Mutating a minibinder against UPF0235 protein P24_06182

The target is UPF0235 protein P24_06182 from Pseudomonadota, or possibly one domain of it.

Target sequence: MPDGLRVRIRLTPKAAADRIQGLIADDAGDASLKIGVTAPPEDGKANAALLKLLAKSWKLPKSDLTIVLGATDRRKTVEIAGDSGLLMRRLTDWLETIA

Starting binder, 94 residues: MDLKERARRFLGMWPAAYHEEYEKVLNEFAEKYGKLRKSKNFKKEEAKKVLKDFIEKALNANVPGVSEKVIEPFLKRNMKEFEKEVDEILKEKQ

In silico complex, binder last:
Amino acid sequence: MPDGLRVRIRLTPKAAADRIQGLIADDAGDASLKIGVTAPPEDGKANAALLKLLAKSWKLPKSDLTIVLGATDRRKTVEIAGDSGLLMRRLTDWLETIA
Amino acid sequence: MDLKERARRFLGMWPAAYHEEYEKVLNEFAEKYGKLRKSKNFKKEEAKKVLKDFIEKALNANVPGVSEKVIEPFLKRNMKEFEKEVDEILKEKQ
């Protein structure tokens, strides 16, 4: 049974572009993936744009991605369905490409 | 704060369910850092080494050979805020 991987996100709605901006640490030292989307925050539009951008960037089915925490907060947790070990390898390899 | 919970926040990614190798790394950090925080000889450089060791091991838990290009940004971004935390602990021990 796949266990999934959880990823912390810092989302900025109404940004200049749909872009994964990199890994940041917030004021408490919590690591998050900083992401901007052009979509507004209302009616889940920014959340939908977030999941679409992540699915494209990670080359994963959008249906595998769920916001499990922070749906109405800029600080979110996205869960990726699948084997957490393989997903962690995929994401760390992907992080090297945007570093 | 629960030190294992604090450790998860340094990485920004973690298994959704129980993961034996990752859990071992979390437990090691909690033990080492917990002992340091209680020590009369608590030193900033030693705490920094514990964080570095944790980040390296946690990223490598199921991904052996994670490159320094991935590890270094995690350290750089986390270390600045971690040093503030350490400085506060040192002040409290005075």
């Amino acid at each position: 049974m796949p266990d999934g991987l959880r990823v912390r996100i810092r989302l900025t709605p109404k940004a200049a572009a749909d872009r994964i901006q990199g890994l940041i640490a917030d004021d408490a030292g919590d690591a998050s993936l900083k992401i901007g989307v052009t979509a507004p925050p209302e009616d889940g539009k920014a959340n939908a744009a977030l999941l679409k951008l992540l699915a494209k960037s990670w080359k994963l089915p959008k249906s595998d991605l769920t916001i499990v925490l922070g749906a109405t907060d800029r600080r979110k947790t996205v869960e990726i369905a699948g084997d957490s070990g393989l997903l962690m390898r995929r994401l760390t390899d992907w992080l090297e490409t945007i570093a | 704060m629960d030190l294992k919970e604090r450790a998860r926040r340094f990485l920004g990614m973690w298994p959704a369910a129980y993961h034996e190798e990752y859990e071992k790394v979390l437990n090691e950090f909690a033990e080492k850092y917990g002992k340091l925080r209680k020590s009369k000889n608590f030193k900033k450089e030693e705490a920094k080494k514990v964080l570095k060791d944790f980040i390296e091991k946690a990223l490598n838990a199921n991904v052996p050979g994670v490159s320094e290009k991935v590890i270094e940004p995690f350290l750089k971004r986390n270390m600045k805020e971690f040093e503030k935390e350490v400085d506060e602990i040192l002040k409290e021990k005075q």

The site spans a target strand from L5 to R8, a stretch from L23 to A31, and a helical face that includes M88, T92 and L95. The binder pairs a strand with the first and meets the others with helices and loops. All structures and outcomes here are computed rather than measured, so read every effect on binding as a prediction.

1. Does V66R leave binding unchanged? Result: No, predicted binding falls sharply. Binder V66 sits in a loop and only grazes target T92, yet with arginine the binder has no reliable placement on the target. A long, charged side chain may be hard to accommodate here, though so faint a contact explains little. The starting design remains the running best.

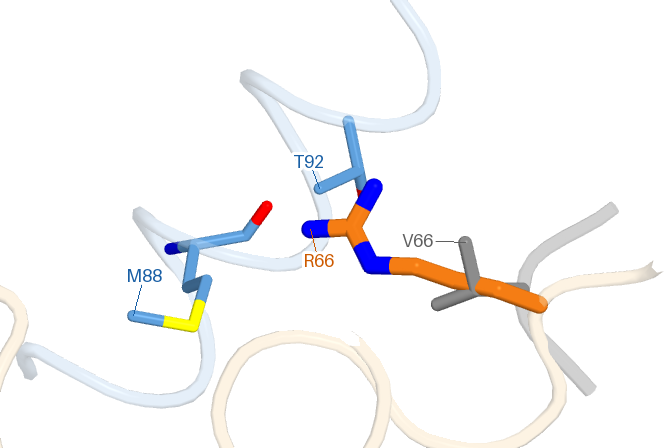
V66R laid onto the earlier design's pose, with the old side chain gray, the new one orange, and target M88 and T92 blue. These views use one predicted model apiece and draw its polar contacts as dashes; a bond that most other predictions lack is treated as absent in the text.

2. Can you tell me if N62L compromises binding? Result: It doesn't; it greatly strengthens predicted binding. In the binder's third helix, asparagine lies against target G85, whereas leucine meets target M88. Binder M13 also gains contact with target L91. Exchanging a polar amide for a hydrocarbon probably extends a hydrophobic cluster around the target's methionine. N62L is carried forward.

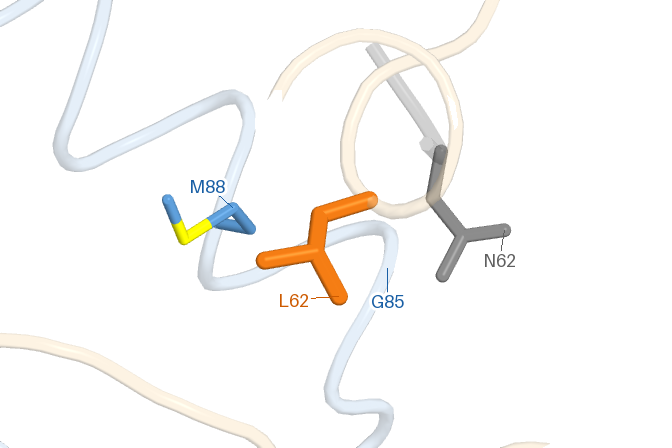
N62L with target G85 and M88.

3. How would you describe the impact of R9E/M13F on binding? Result: Strongly negative, the prediction says. In the binder's first helix, R9 forms a salt bridge with target D30; glutamate puts two negative charges together instead. On the binder's strand, F13 still touches target V7, M88 and L95 but trades L91 for L5. Repulsion is a plausible cause, although the two mutations are not separated. Neither is kept.

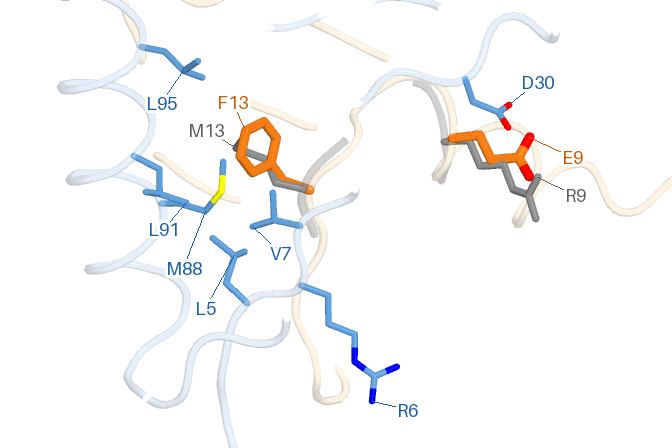
R9E/M13F with target L5, V7, D30, M88, L91 and L95.

4. Does W14L/H19S leave binding unchanged? Result: No, modelled binding drops steeply. Binder W14 makes a backbone hydrogen bond with target R6 and rests against target R6, R8 and T77, while binder loop residue H19 just brushes target S84. The variant finds no dependable pose, so there are no new contacts to tell us which mutation matters. The running best stands.

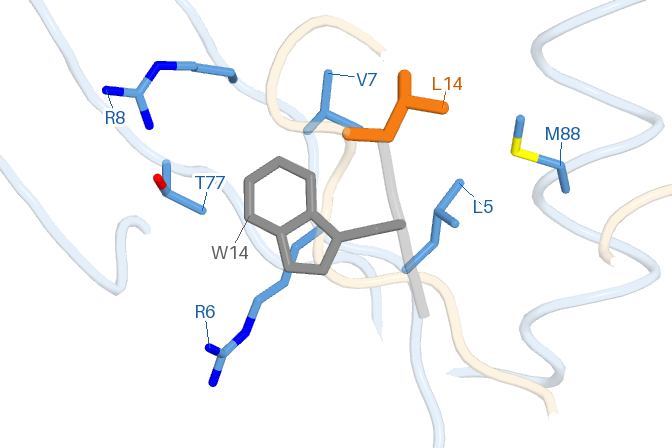
W14L laid onto the earlier design's pose, with target R6, R8 and T77.

5. Can you tell me if F74S compromises binding? Result: Yes, predicted binding is badly compromised. From the binder's fourth helix, F74 nestles among target L23, T92 and L95. With serine, the complex cannot be modelled with confidence. A small polar side chain presumably leaves this largely hydrophobic patch uncovered. The mutation is dropped.

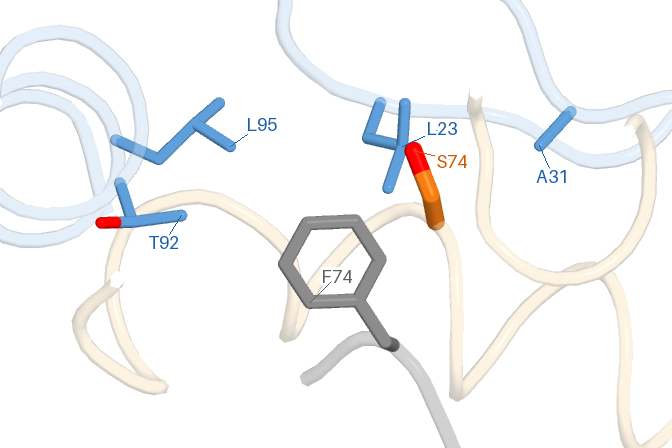
F74S laid onto the earlier design's pose, with target L23, A31, T92 and L95.

6. How would you describe the impact of W14E/R77A on binding? Result: Positive, by prediction. Binder E14 gives up the tryptophan's side-chain contacts but keeps the backbone bond to target R6. In the binder's fourth helix, R77 hydrogen-bonds to the backbone of target L23; alanine loses that bond, touches both L23 and I24, and bonds backbone to backbone with target A25. The smaller residue may let the helix settle closer, but neither mutation can take sole credit. Both join the running best.

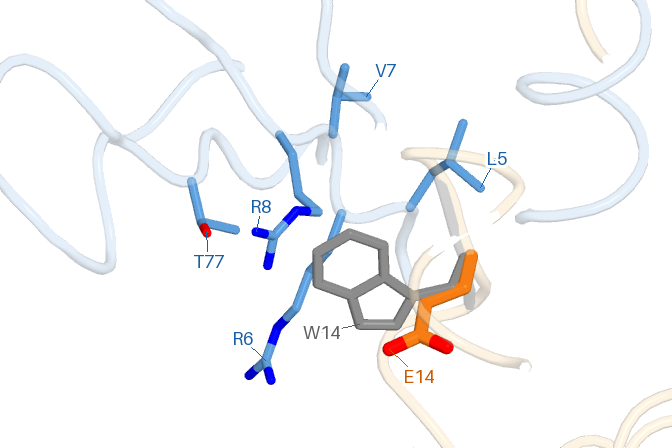
W14E with target R6, R8 and T77.

7. Does M13V leave binding unchanged? Result: Yes, predicted binding is about the same. Binder M13 reaches target V7, M88 and L91, while valine touches target L5 and M88. Valine is hydrophobic and well suited to strands, which may offset its shorter reach. The running best retains methionine.

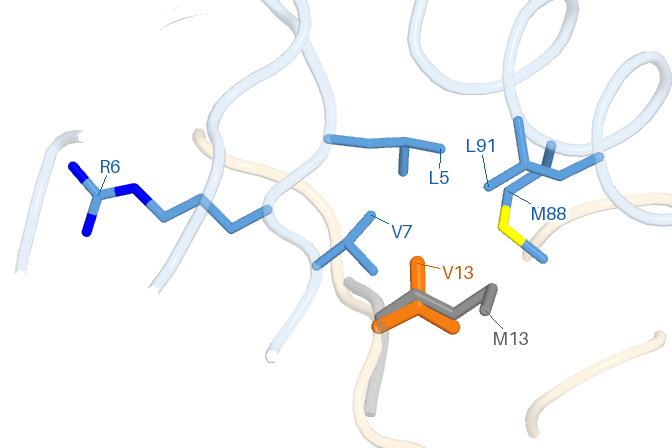
M13V with target L5, V7, M88 and L91.

8. Can you tell me if A17Q compromises binding? Result: No, modelled binding is intact, at much the same level. Alanine in this binder loop scarcely reaches target D3, and glutamine makes fuller contact with it. A contact between polar loop residues may offer little over their contact with water. The mutation is not carried forward.

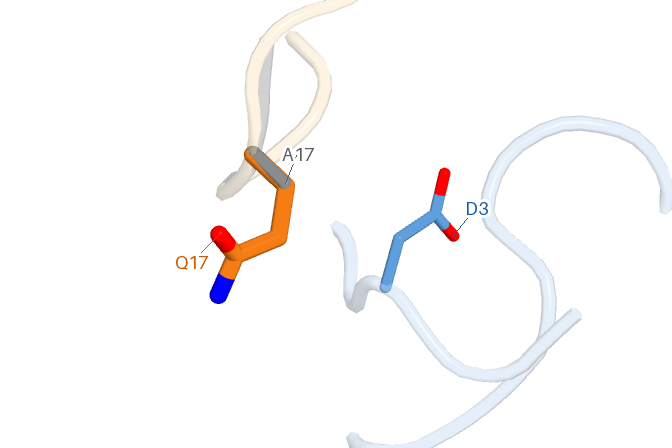
A17Q with target D3.

9. How would you describe the impact of R9Y/P15L on binding? Result: Very negative, as computed. Binder Y9 lies against target R8 and D30 but has no positive charge to offer the aspartate. Binder L15 keeps proline's contact with target S84 and adds L5, while binder M13 loses target V7 and L91. The missing charge or a disturbed strand could each outweigh the new contacts. The pair is set aside.

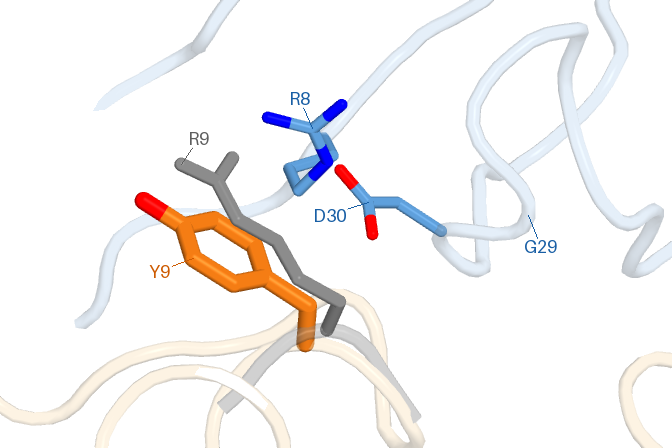
R9Y with target R8, G29 and D30.

10. Does L59I/F74Y leave binding unchanged? Result: Yes, predicted binding hardly moves. Position 59, in the binder's third helix, only skims target M88 with either side chain. Binder Y74 preserves the ring's contacts with target L23 and L95 and adds a hydrogen bond to T92. That bond may merely repay the cost of taking a hydroxyl out of water. The running best stays as it is.

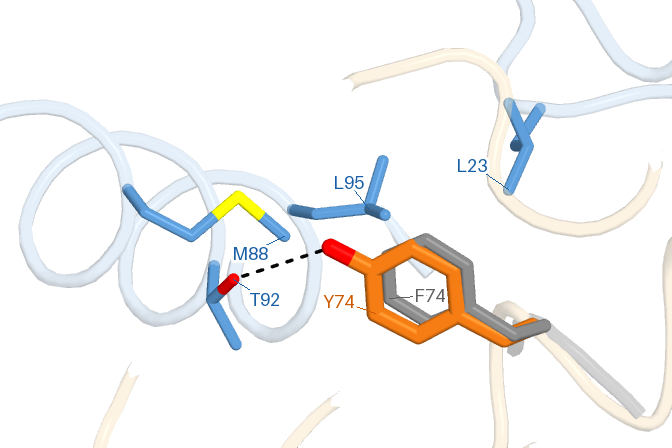
F74Y with target L23, M88, T92 and L95.

11. Can you tell me if R6F/L11Y compromises binding? Result: Yes, computed binding suffers severely. In the binder's first helix, R6 hydrogen-bonds to the backbone of target G29, whereas phenylalanine finds no lasting partner. At binder loop position 11, leucine grazes target L23 and A31, and tyrosine grazes A31 and M88. Binder A77 also loses its backbone bond to target A25. The rings seem to cost hydrogen bonds without supplying much packing, and neither is kept.

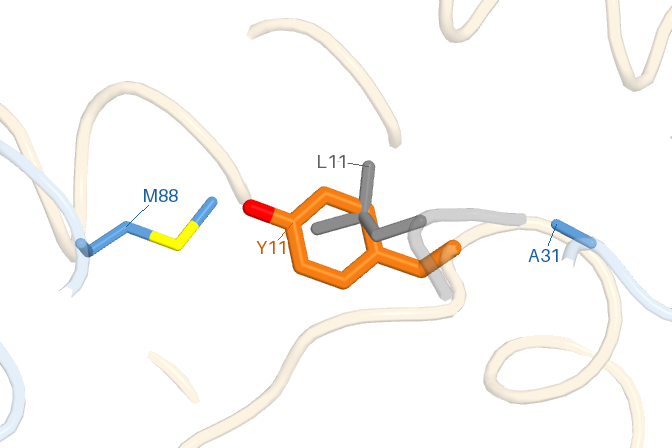
L11Y with target A31 and M88.

12. How would you describe the impact of P64A/A77E on binding? Result: Negative, according to the prediction. Binder loop position 64 keeps its backbone bond to target R89, though alanine is less rigid than proline. Binder E77 still touches target I24 but loses L23 and the backbone bond to A25. A looser loop or a poorer fit for glutamate could be responsible. The running best is unchanged.

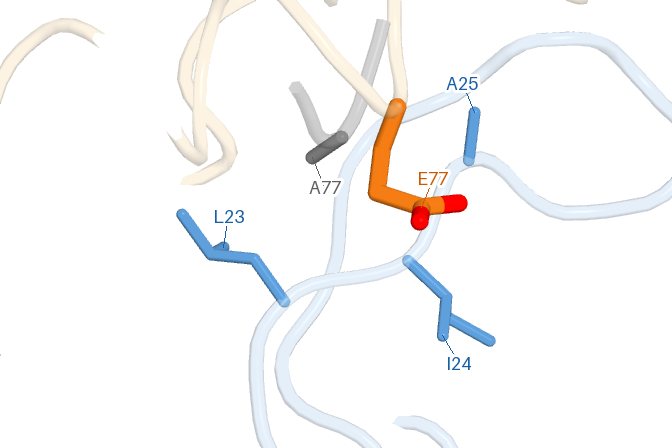
A77E with target L23, I24 and A25.

13. Does P73I/F74H leave binding unchanged? Result: No, predicted binding goes up. In the binder's fourth helix, P73 touches target L95, while isoleucine spans L23, L95 and A99. Binder H74 keeps the ring's contact with target L23 but gives up L95. Isoleucine may take over some hydrophobic coverage, and removing proline may help the helix, although the trial isolates neither mutation. Both enter the running best.

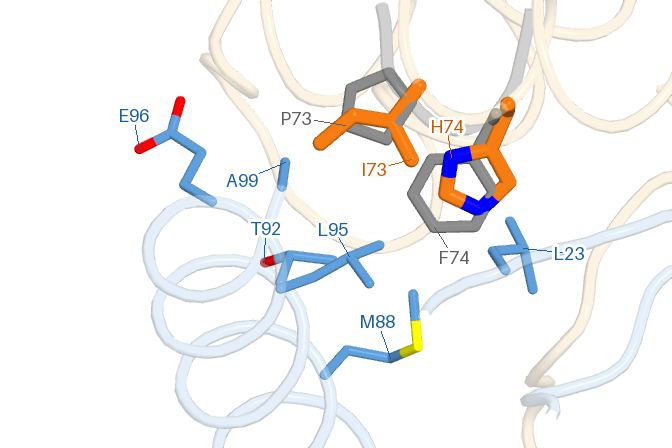
P73I/F74H with target L23, T92, L95 and A99.

14. Can you tell me if A16E/N78V compromises binding? Result: No, binding is expected to stay about level. Binder loop residue E16 keeps the backbone bond to target G4 and gains a salt bridge with target R6, but also approaches the like charge of target E79. In the binder's fourth helix, V78 firms up asparagine's faint contact with target A31. Attraction and repulsion may roughly cancel. Neither mutation is adopted.

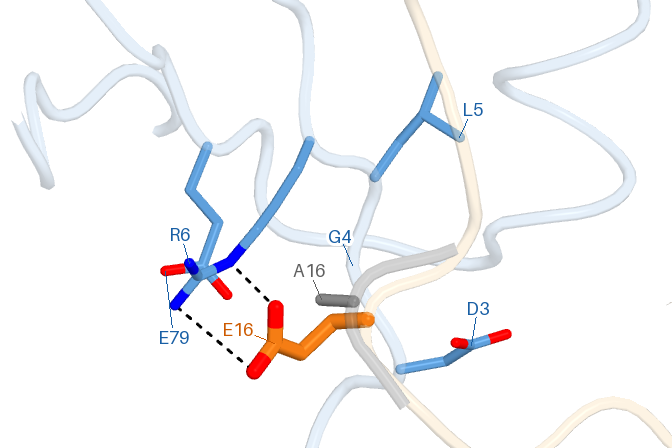
A16E with target G4, R6 and E79.

15. How would you describe the impact of R8D/L62Y on binding? Result: Heavily negative, as modelled. Binder R8, in the first helix, hydrogen-bonds through its backbone to target R8; aspartate hardly meets that residue despite its opposite charge. Binder Y62 touches target M88 as leucine does, but binder P15 loses target S84. Tyrosine may be too bulky here, though the contacts do not settle the cause. The running best holds.

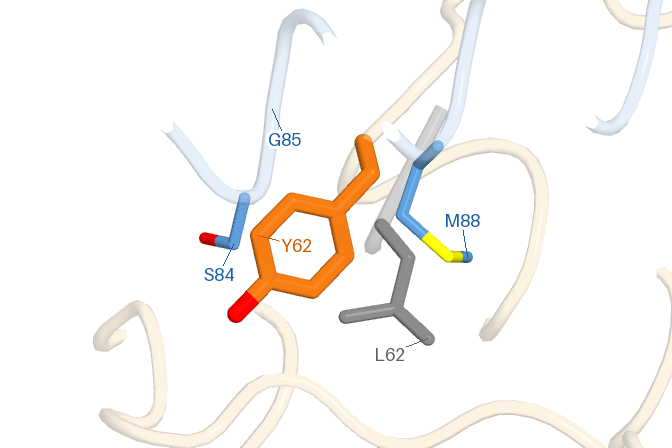
L62Y with target S84, G85 and M88.

16. Does L11Y/P15Q leave binding unchanged? Result: No, predicted binding is far weaker. Binder position 11 keeps its backbone bond to target R8, and binder Q15 adds target M88 to proline's contact with S84. Binder A16, however, no longer rests against target G4 and R6. Losing proline may reshape the strand's end, or tyrosine may fit poorly; each idea agrees with an earlier paired trial. Both mutations are dropped.

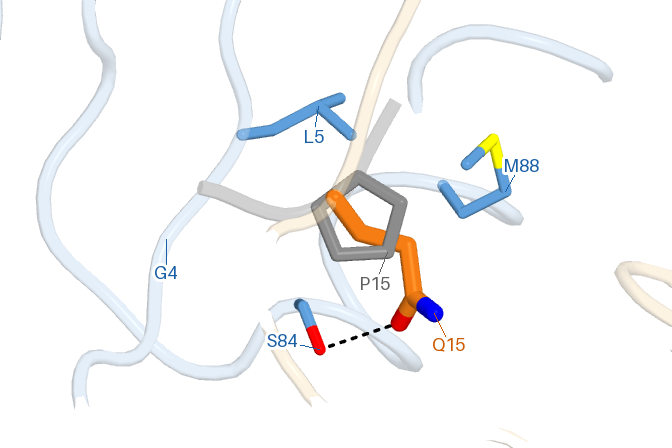
P15Q with target G4, L5, S84 and M88.

17. Can you tell me if E81F compromises binding? Result: No, computed binding is essentially the same. In the binder's fourth helix, glutamate touches target A25, while phenylalanine lies against target A28 and G29. These small residues probably offer a ring little burial. The running best keeps glutamate.

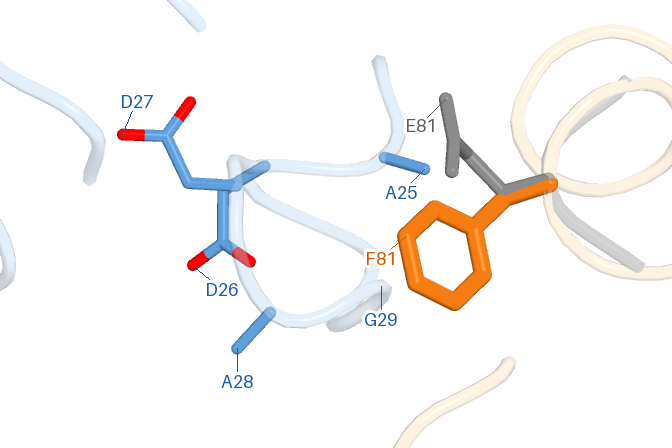
E81F with target A25, D26, A28 and G29.

18. How would you describe the impact of I73L on binding? Result: Negligible, the prediction suggests. Binder L73 retains isoleucine's contacts with target L95 and A99 but loses L23. Either aliphatic side chain appears to cover this part of the target helix adequately. Isoleucine stays.

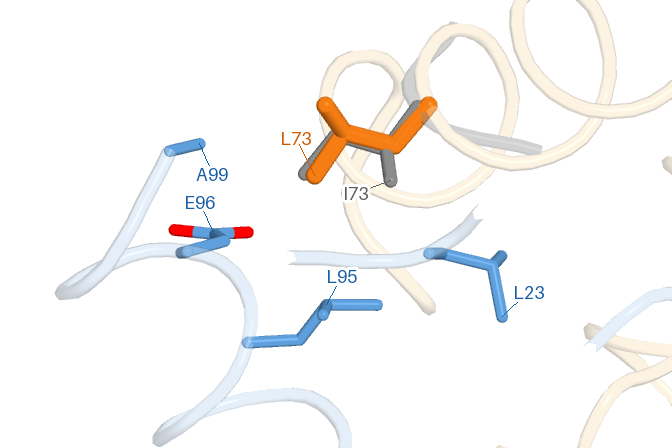
I73L with target L23, L95, E96 and A99.

The best design overall carries W14E/N62L/P73I/F74H/R77A. It is predicted to bind far better than the start, and its interface is modelled with confidence.

Final sequence: MDLKERARRFLGMEPAAYHEEYEKVLNEFAEKYGKLRKSKNFKKEEAKKVLKDFIEKALNALVPGVSEKVIEIHLKANMKEFEKEVDEILKEKQ

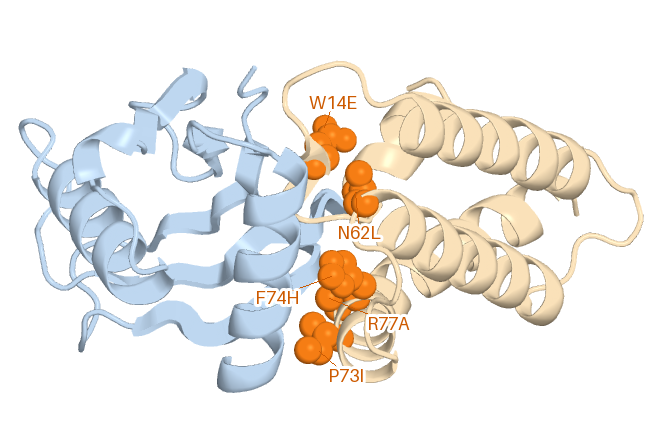
The whole final complex, with the target pale blue, the binder pale orange, and side chains that differ from the start as orange spheres.

What, then, does this target want from a binder? The predictions favor hydrophobic coverage of its helical face. Leucine at binder position 62, against target M88, is the one gain traced to a single mutation. Nearby, binder position 13 accepts methionine or valine. Around target L23, L95 and A99, the favored binder has isoleucine or leucine at 73 and a ring at 74, where phenylalanine, tyrosine and histidine each serve in the settings tried.

The predictions also favor backbone pairing, from binder G12, E14 and A16 to target R8, R6 and G4, and from a small alanine at binder 77 to target A25. They appear to prefer arginine at binder 9, facing target D30, and proline at binder 15, although these positions change only in paired trials.

In the binder, the predictions argue most directly against arginine at 66 and serine at 74. With less certainty about the individual mutations, they disfavor acids at 8, 9 and 77 and large rings at 6, 11, 13 and 62. Extra contacts with the target's loops, from binder positions 17 and 81, bring no clear predicted gain.